# Tuning a nanobody against a Sphingomonas DUF3060 protein

The target is a DUF3060 domain-containing protein from Sphingomonas, possibly just one domain of it: MHDFRKLAVMILAPIAASWALPAQAQTEFSGAGENSEIDCNGGTVQVEGASNTLTIRGACTGLNLTGAGNRIVIDLATKSTIQVEGADNQIRWRAPGEARPRISMTGAGNRIMREK

The starting binder is a 125-residue nanobody: QVQLVESGGGVVQPGRSLRLSCAASGSISSRGVMGWYRQAPGKQRELVASILLSSDKTNYADSVKGRFTISRDNSKNTMYLQMNSLKPEDTAVYYCYANLRGRGPSGGYGWYDYWGQGTQVTVSS

Computed backbone of the complex, before any changes:
């Protein structure tokens, strides 16, 4: 009786399902004129804003940027994507070895380049 | 799809004020960026003021801080740029800009940018 109930309670720590960290799967940033550091913790980052300067770390699997005049430096995972919609955004990316992100870019004056 | 139309440009003496308006047609989402760019002859365009639609947070280029104010009137679907203490270096074509969620020119849902046609501001004695 005691052992089965204790095991069932420990197995029923369904709070373990809460270790599924949605924030690690997607990090969101919304700002104007901010200077911030973001840890994507291996996930994707959604950025909406204008004139932000962002340093994004954590071996990110993706960046989705919308807005204008943002400057971003991002650490990417081996398999990653960058999507940009807007104007005059600058993205500098790093990735392991010879890995390159898949890039989709629309709008005017956006620049996406590898940082050395 | 959204169309942006600017008005309020003109020729003024240094030290005077102008108010630019940007009327937006169509439905404006609660998320996105609106703002004002300017471009003087031979220069790169510059984002001079911006407003984040989700929070009304604003930002200004250093060259206009304290002199320019961006604002919105949602009941009129209109954005404004109040330009005080104008200087000759403010002379430029001013463009209304928006990055909004909605259907694009090809019909797909996503985030899209929109530009007005521009309005000339000339500051000279």
């Amino acid at each position: 009786m005691h052992d089965f109930r204790k095991l069932a309670v420990m197995i029923l720590a369904p709070i373990a399902a809460s270790w599924a960290l949605p924030a690690q799967a997607q990090t969101e940033f919304s700002g104007a004129g901010e200077n911030s550091e973001i840890d994507c913790n291996g996930g994707t980052v959604q950025v909406e804003g204008a004139s932000n300067t962002l340093t994004i770390r954590g071996a990110c699997t993706g960046l989705n940027l919308t807005g204008a005049g943002n400057r971003i430096v991002i650490d990417l995972a081996t398999k990653s994507t960058i999507q940009v919609e807007g104007a005059d955004n600058q993205i500098r990316w790093r990735a392991p070895g010879e890995a390159r992100p898949r890039i989709s870019m629309t709008g005017a004056g956006n620049r996406i380049m590898r940082e050395k | 799809q959204v169309q942006l139309v600017e008005s309020g440009g003109g020729v003024v003496q240094p030290g005077r004020s102008l108010r630019l308006s940007c009327a937006a047609s169509g439905s404006i989402s609660s998320r996105g960026v609106m703002g004002w760019y300017r471009q003087a002859p031979g220069k790169q365009r510059e984002l001079v003021a911006s407003i984040l639609l989700s929070s009304d947070k604003t930002n200004y280029a250093d060259s206009v801080k304290g002199r320019f104010t961006i604002s919105r009137d949602n009941s009129k679907n209109t954005m404004y740029l109040q330009m005080n203490s104008l200087k000759p270096e403010d002379t430029a074509v001013y463009y209304c800009y928006a990055n909004l969620r909605g259907r694009g020119p090809s019909g797909g849902y996503g985030w899209y940018d929109y530009w007005g046609q521009g309005t000339q501001v000339t500051v000279s004695s």

The site combines strands and loops. It is rich in glycine and alanine, whose small size leaves backbone accessible, and carries the acidic target residues Glu28, Glu34, Glu48, Glu85 and Asp88. The nanobody meets it with its three variable loops, CDR1 to CDR3, and part of its framework. Numbering runs sequentially along each chain rather than following an antibody scheme.

All structures and binding outcomes here are computed, not measured. Each round mutates the running best, initially the starting design, and is compared with it.

## Round 1: Val33Ile, Ser106Gly, Tyr112His

In the binder's CDR1, Val33 rests against target Gly49. In CDR3, Ser106 has no lasting contact and Tyr112 grazes target Glu85. What happens when they become isoleucine, glycine and histidine?

The trio is predicted to weaken binding greatly. The variant has no reliable placement on the target, and the loss cannot be assigned to any one mutation.

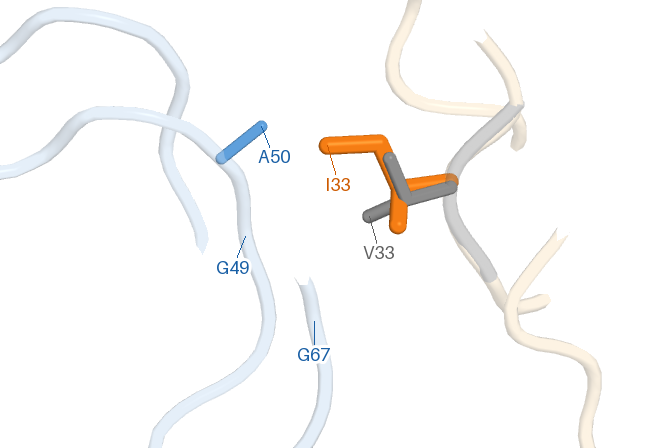
Val33Ile overlaid on the earlier pose near target Gly49, Ala50 and Gly67, with the old side chain gray, the new one orange and target residues blue. In every panel, a dashed line is a polar contact in that particular model; the text goes by what most predictions agree on, which may be fewer bonds.

## Round 2: Tyr112Thr

Binder Tyr112 only brushes target Glu85. How does a small, polar threonine fare in its place?

The result is a large predicted loss, with no dependable bound structure. So faint a contact does not explain this; perhaps the ring helps shape CDR3 in this design.

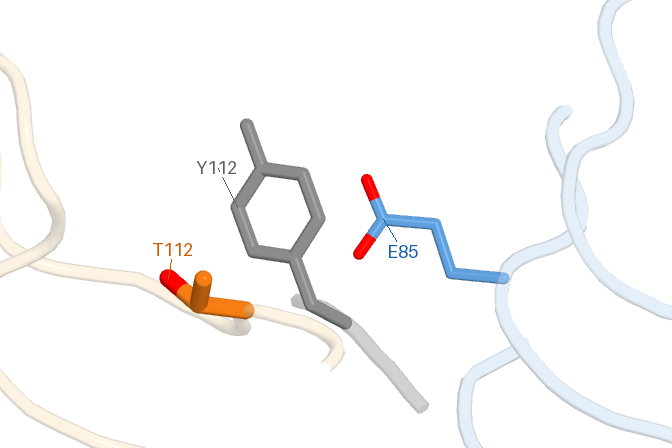
Tyr112Thr beside target Glu85.

## Round 3: Lys57Glu, Asn99Leu, Asp113Lys

Binder Lys57, in CDR2, forms a salt bridge with target Glu34. In CDR3, Asn99 hydrogen-bonds to the backbone of target Gly67, while Asp113 lies against target Gly86, near the like-charged Glu85. What comes of two charge reversals and a leucine?

Together they are predicted to be strongly deleterious, and the binder's position becomes uncertain. Glutamate at 57 would replace attraction to Glu34 with repulsion, a plausible cause that this round does not isolate.

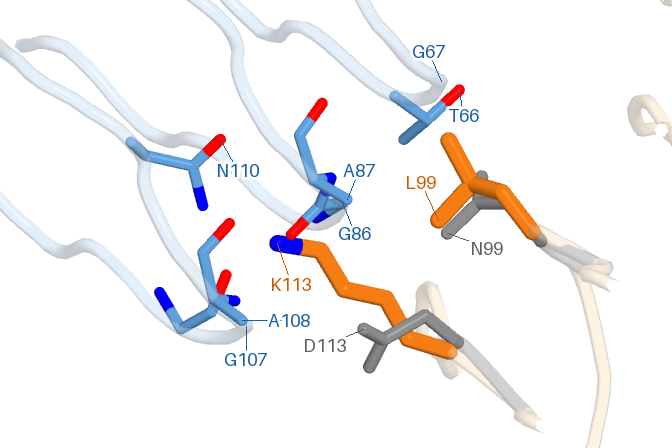
Asn99Leu and Asp113Lys overlaid on the earlier pose, near target Thr66, Gly67, Gly86, Ala87 and the stretch around Gly107.

## Round 4: Leu52Tyr

Binder Leu52, in CDR2, nestles against target Ser30, Gly31 and Glu48. How does an aromatic ring do here?

Tyrosine is predicted to diminish binding sharply. No trustworthy complex emerges, possibly because the ring is too bulky to lie so close to the target's backbone.

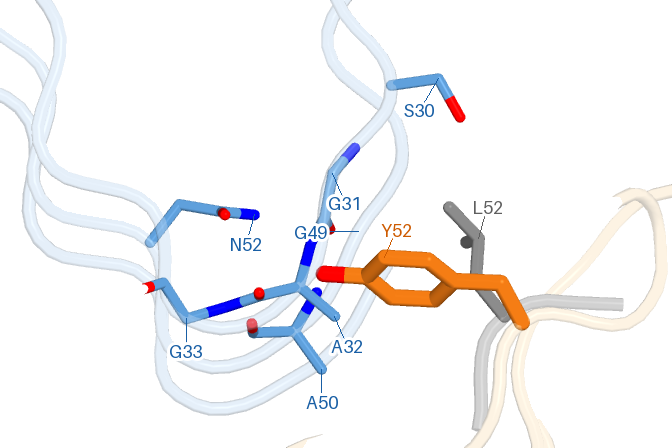
Leu52Tyr overlaid on the earlier pose, near target Ser30, Gly31, Ala32 and Gly49.

## Round 5: Asp113Ser

Binder Asp113 touches target Gly86 and puts a negative charge near target Glu85. What does a neutral serine do?

It is predicted to weaken binding severely, leaving the pose unresolved. Relieving repulsion would ordinarily help, so the contacts offer no explanation. The aspartate may support the conformation of CDR3.

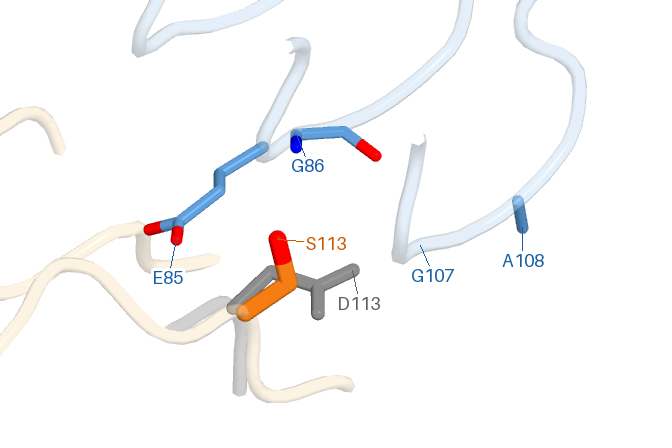
Asp113Ser near target Glu85, Gly86, Gly107 and Ala108.

## Round 6: Asn59Lys

Binder Asn59, in CDR2, sits against target Ala32 and Gly33. How does a positive charge fare at this part of an acidic site?

A large predicted loss follows, and the binder finds no convincing placement. Those neighbors are small and uncharged, so a long lysine may lack both room and a charge partner.

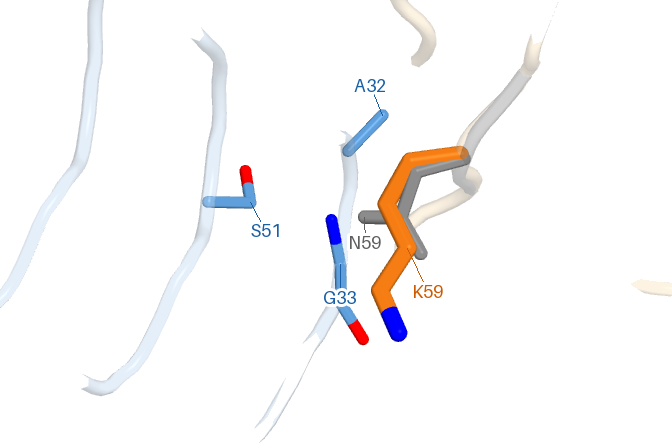
Asn59Lys overlaid on the earlier pose, near target Ala32, Gly33 and Ser51.

## Round 7: Gly32Arg

Binder Gly32, in CDR1, hydrogen-bonds through its backbone to target Glu48. What happens with an arginine beside that acid?

The mutation is predicted to be highly deleterious, and no reliable pose results. Despite the complementary charge, a side chain may obstruct the close approach or backbone shape that glycine allows.

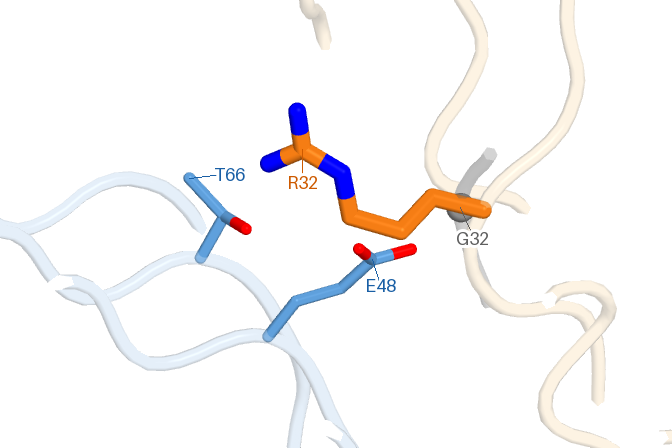
Gly32Arg overlaid on the earlier pose, near target Glu48 and Thr66.

## Round 8: Arg31Tyr, Val33Ile, Thr58Pro

In the binder's CDR1, Arg31 forms a salt bridge with target Glu48 and Val33 meets target Gly49. Thr58, in CDR2, skims target Ala32. How do tyrosine, isoleucine and proline fare together?

They are predicted to diminish binding greatly, with no dependable placement. Tyrosine cannot keep the salt bridge, but any of the three might contribute.

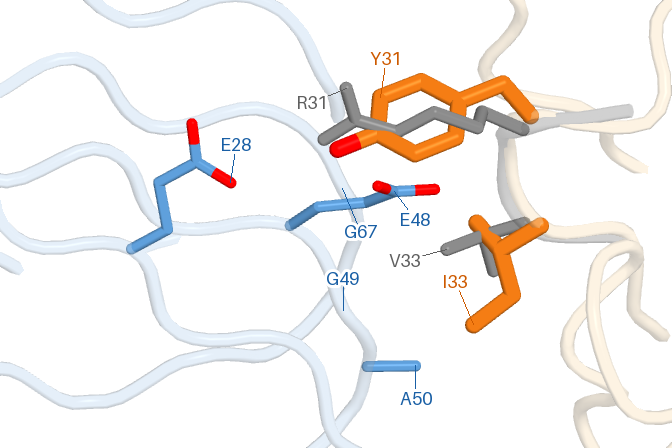
Arg31Tyr and Val33Ile overlaid on the earlier pose, near target Glu28, Glu48, Gly49, Ala50 and Gly67.

## Round 9: Arg31Tyr

What happens if only binder Arg31, the charge partner of target Glu48, becomes tyrosine?

This too brings a large predicted loss and an uncertain pose. The mutation suffices by itself, which suggests that the salt bridge anchors CDR1.

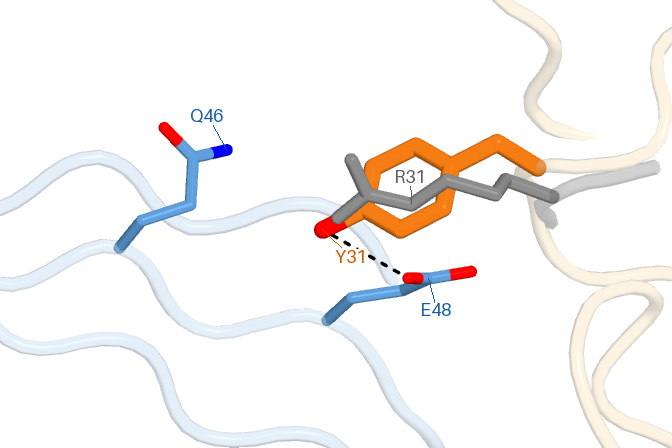
Arg31Tyr near target Gln46 and Glu48.

## Round 10: Ser50Tyr, Leu52Val, Asn99Asp

In the binder's CDR2, Ser50 just reaches target Ala50, and Leu52 covers target Ser30, Gly31 and Glu48. Binder Asn99 bonds to the backbone of target Gly67. What follows from enlarging the first, shortening the second and charging the third?

The combination is predicted to weaken binding drastically, and the complex cannot be modelled with confidence. Crowding at 50, lost packing at 52 and an acid near target Glu85 are all possible causes. The starting design remains the running best.

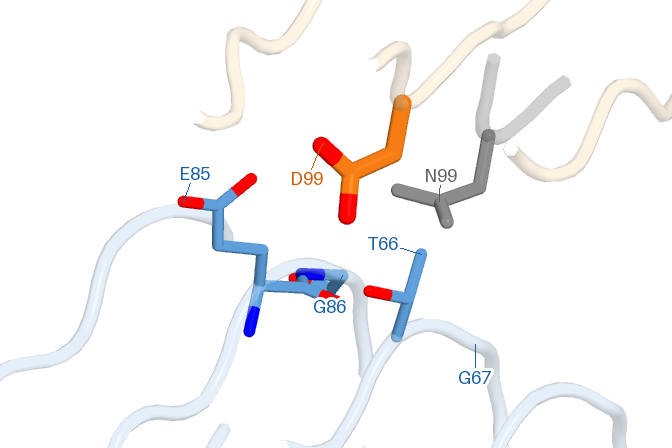
Asn99Asp near target Thr66, Gly67, Glu85 and Gly86.

## Round 11: Asn99Val

Binder Asn99 both touches target Gly67 and hydrogen-bonds to its backbone. How does a nonpolar valine compare?

Valine is predicted to strengthen binding, and this variant becomes the running best. The hydrogen bond goes, but Val99 fits against target Thr66, Gly67 and Glu85. Elsewhere, binder Tyr97 gains a hydrogen bond to the backbone of target Ala87, and binder Leu52 trades target Glu48 for Ala32 and Gly49. Broader nonpolar contact, with a small resettling of the interface, probably outweighs the lost bond.

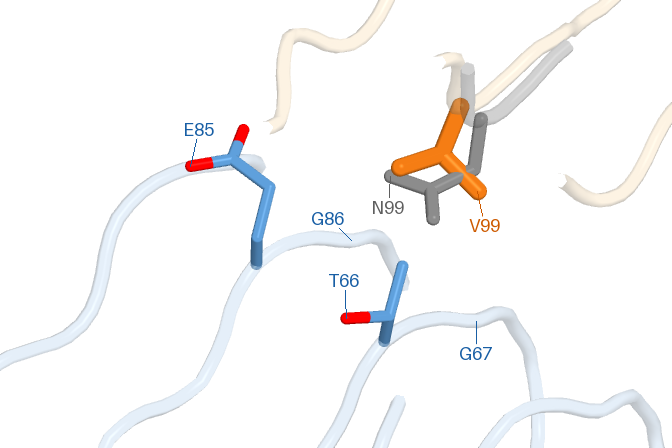
Asn99Val near target Thr66, Gly67, Glu85 and Gly86.

## Round 12: Trp111Tyr

Binder Trp111, in CDR3, now lies across target Thr66 and Glu85. What does a smaller aromatic side chain do?

It is predicted to boost binding and joins Val99 in the running best. Tyr111 keeps the same partners, while binder Lys57 gains a hydrogen bond to the backbone of target Ser30. The local contacts do not explain the gain, which may reflect a subtle change in how the binder sits.

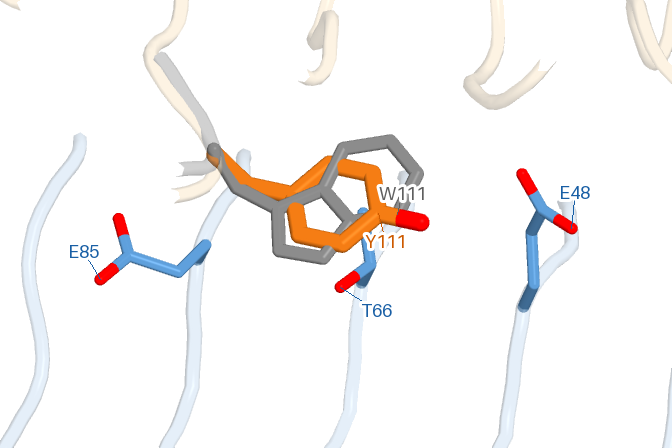
Trp111Tyr near target Glu48, Thr66 and Glu85.

## Round 13: Ser50Pro, Ser54Arg, Gly108Tyr

In the binder's CDR2, Ser50 grazes target Ala50, and Ser54 grazes target Ser30 and Glu48. Binder Gly108, in CDR3, makes no persistent contact. How do proline, arginine and tyrosine fare?

The set is predicted to be beneficial, and all three enter the running best. Pro50 settles against target Ala50, Arg54 lightly touches target Glu28 and Glu48, and Tyr108 has no steady partner. Binder Leu52 loses target Ala32. Snugger packing or extra positive charge near the acids could help, but no mutation can be credited alone.

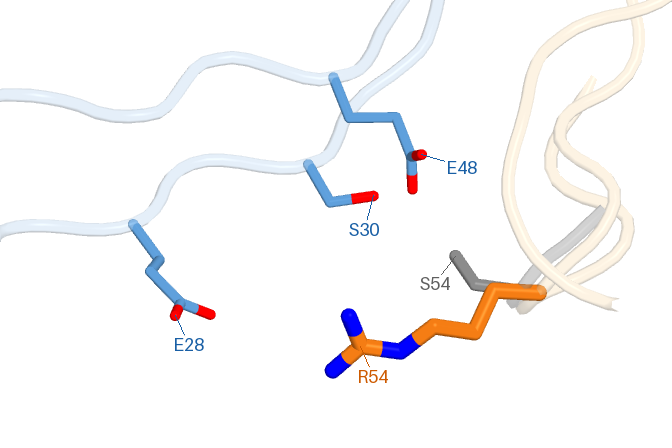
Ser54Arg near target Glu28, Ser30 and Glu48.

## Round 14: Gly102Leu

Binder Gly102, in CDR3, has no lasting contact with the target. What does adding a hydrophobic side chain do?

The mutation is predicted to be neutral and is not kept. Leu102 finds no regular partner either, so the position probably lies outside the interface.

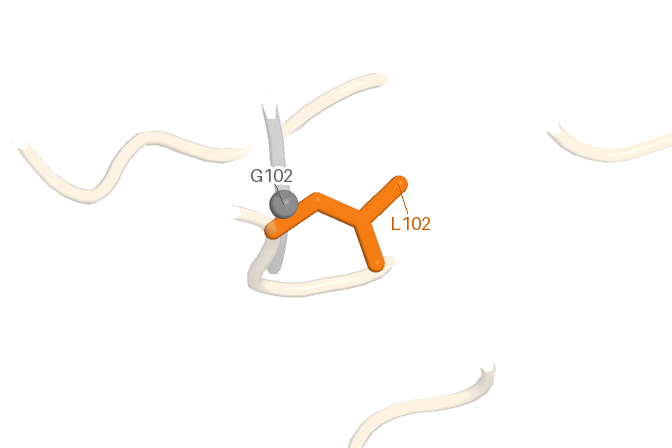
Gly102Leu, with no target residue close enough to draw.

## Round 15: Gly32Leu

The backbone of binder Gly32 still bonds to target Glu48. How does an uncharged side chain fare in the current design?

Leucine produces a large predicted loss, so glycine stays. Leu32 merely brushes Glu48, and the hydrogen bond is gone. Binder Val33 loses target Gly49 and Gly67, and binder Arg45 loses its bond to the backbone of target Ala108, although binder Leu52 regains target Ala32. Taken with Gly32Arg, this suggests that a bulky side chain unseats CDR1, charged or not.

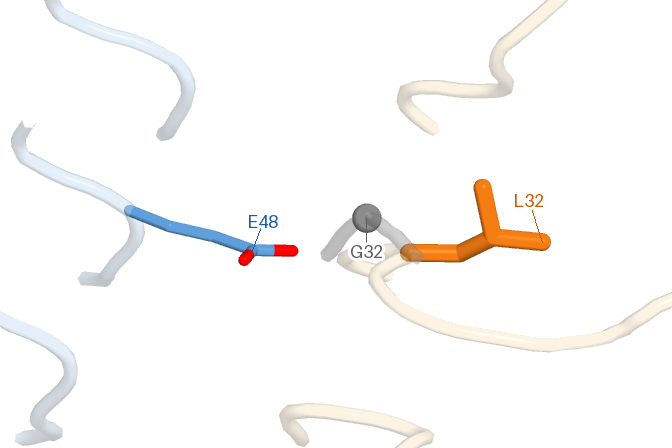
Gly32Leu beside target Glu48.

## Round 16: Tyr111Lys

Binder Tyr111 rests on target Thr66 and Glu85. What happens when a flexible, positive side chain replaces the ring?

Predicted binding is essentially unchanged, and tyrosine is retained. Lys111 touches both residues and adds a hydrogen bond to Thr66. Its hydrocarbon stem apparently covers enough of the patch to stand in for a ring.

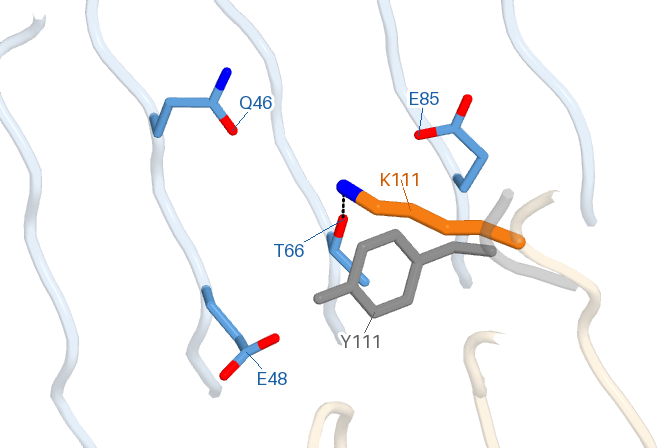
Tyr111Lys near target Gln46, Glu48, Thr66 and Glu85.

## Round 17: Val99Leu, Tyr111Trp, Tyr112Ser

Binder Val99 contacts target Thr66, Gly67 and Glu85, and binder Tyr111 shares Thr66 and Glu85. Neighboring Tyr112 now has no steady contact. What comes of enlarging the first two and shrinking the third?

The combination is predicted to be neutral, and the running best stands. Leu99 extends to target Gly86, Trp111 keeps the same partners, and Ser112 has none, while binder Val33 loses target Gly49 and Gly67. Gains and losses may cancel. Leucine at 99 and a small residue at 112 are tolerated in this setting, so their earlier losses probably depended on the surrounding sequence.

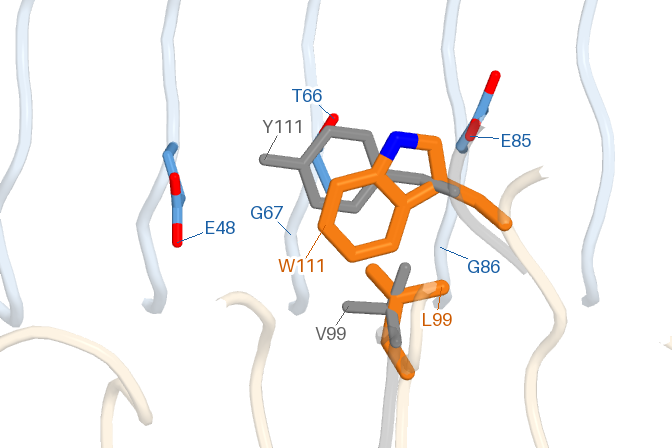
Val99Leu and Tyr111Trp near target Glu48, Thr66, Gly67, Glu85 and Gly86.

## Round 18: Tyr112Trp

Binder Tyr112 makes no sustained contact in the running best. How does a larger ring compare?

Tryptophan leaves predicted binding about the same and is not adopted. It also stays clear of the target, which probably explains why the extra surface adds nothing.

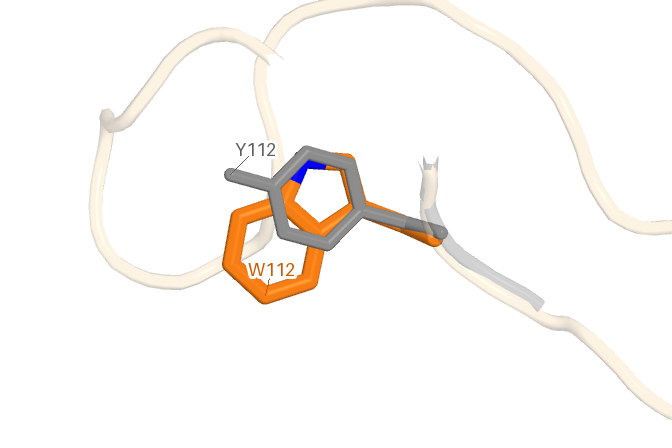
Tyr112Trp, with no target residue near enough to draw.

## The overall best design

The design from round 13 is the best, carrying Ser50Pro, Ser54Arg, Asn99Val, Gly108Tyr and Trp111Tyr. It is predicted to bind far more strongly than the start, and its interface is modelled with confidence.

Its sequence is: QVQLVESGGGVVQPGRSLRLSCAASGSISSRGVMGWYRQAPGKQRELVAPILLRSDKTNYADSVKGRFTISRDNSKNTMYLQMNSLKPEDTAVYYCYAVLRGRGPSGYYGYYDYWGQGTQVTVSS

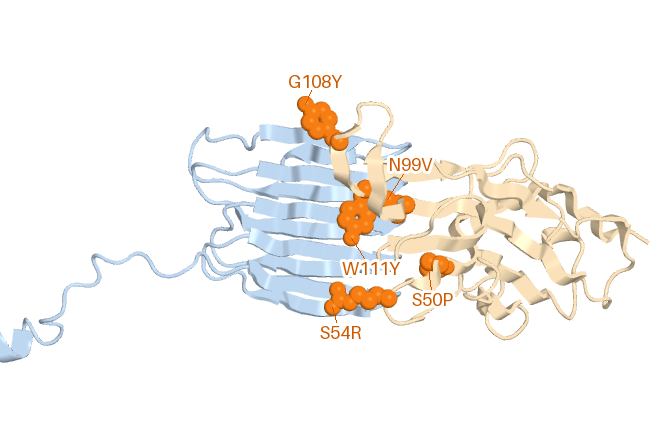
The final complex, with the target pale blue, the binder pale orange and side chains that differ from the start as orange spheres.

## What this target wants from a binder

The predictions favor specific partners for the target's acids. Binder Arg31 and the backbone of Gly32 hold target Glu48, and binder Lys57 pairs with target Glu34. Framework Arg45 and Tyr37 hold target Asp88, though neither was mutated.

Between those anchors, the predictions favor modest side chains lying close to the target's small residues. Binder Val33 meets target Gly49 and Gly67, Leu47 meets Ala68, Pro50 meets Ala50, Leu52 meets Gly31 and Gly49, and Asn59 meets Ala32 and Gly33. In CDR3, a compact nonpolar residue at 99 and tyrosine or lysine at 111 suit target Thr66 and Glu85, while binder Tyr97 covers target Gly86 and Ala87.

The predictions argue against bulk at binder position 32, tyrosine at 31 or 52, and lysine at 59, so positive charge is not welcome everywhere. Extra bulk at 102 or 112 brings no predicted gain. Binder positions 112 and 113 still deserve care, since Tyr112Thr and Asp113Ser each cause a large predicted loss in the starting design that their contacts do not explain.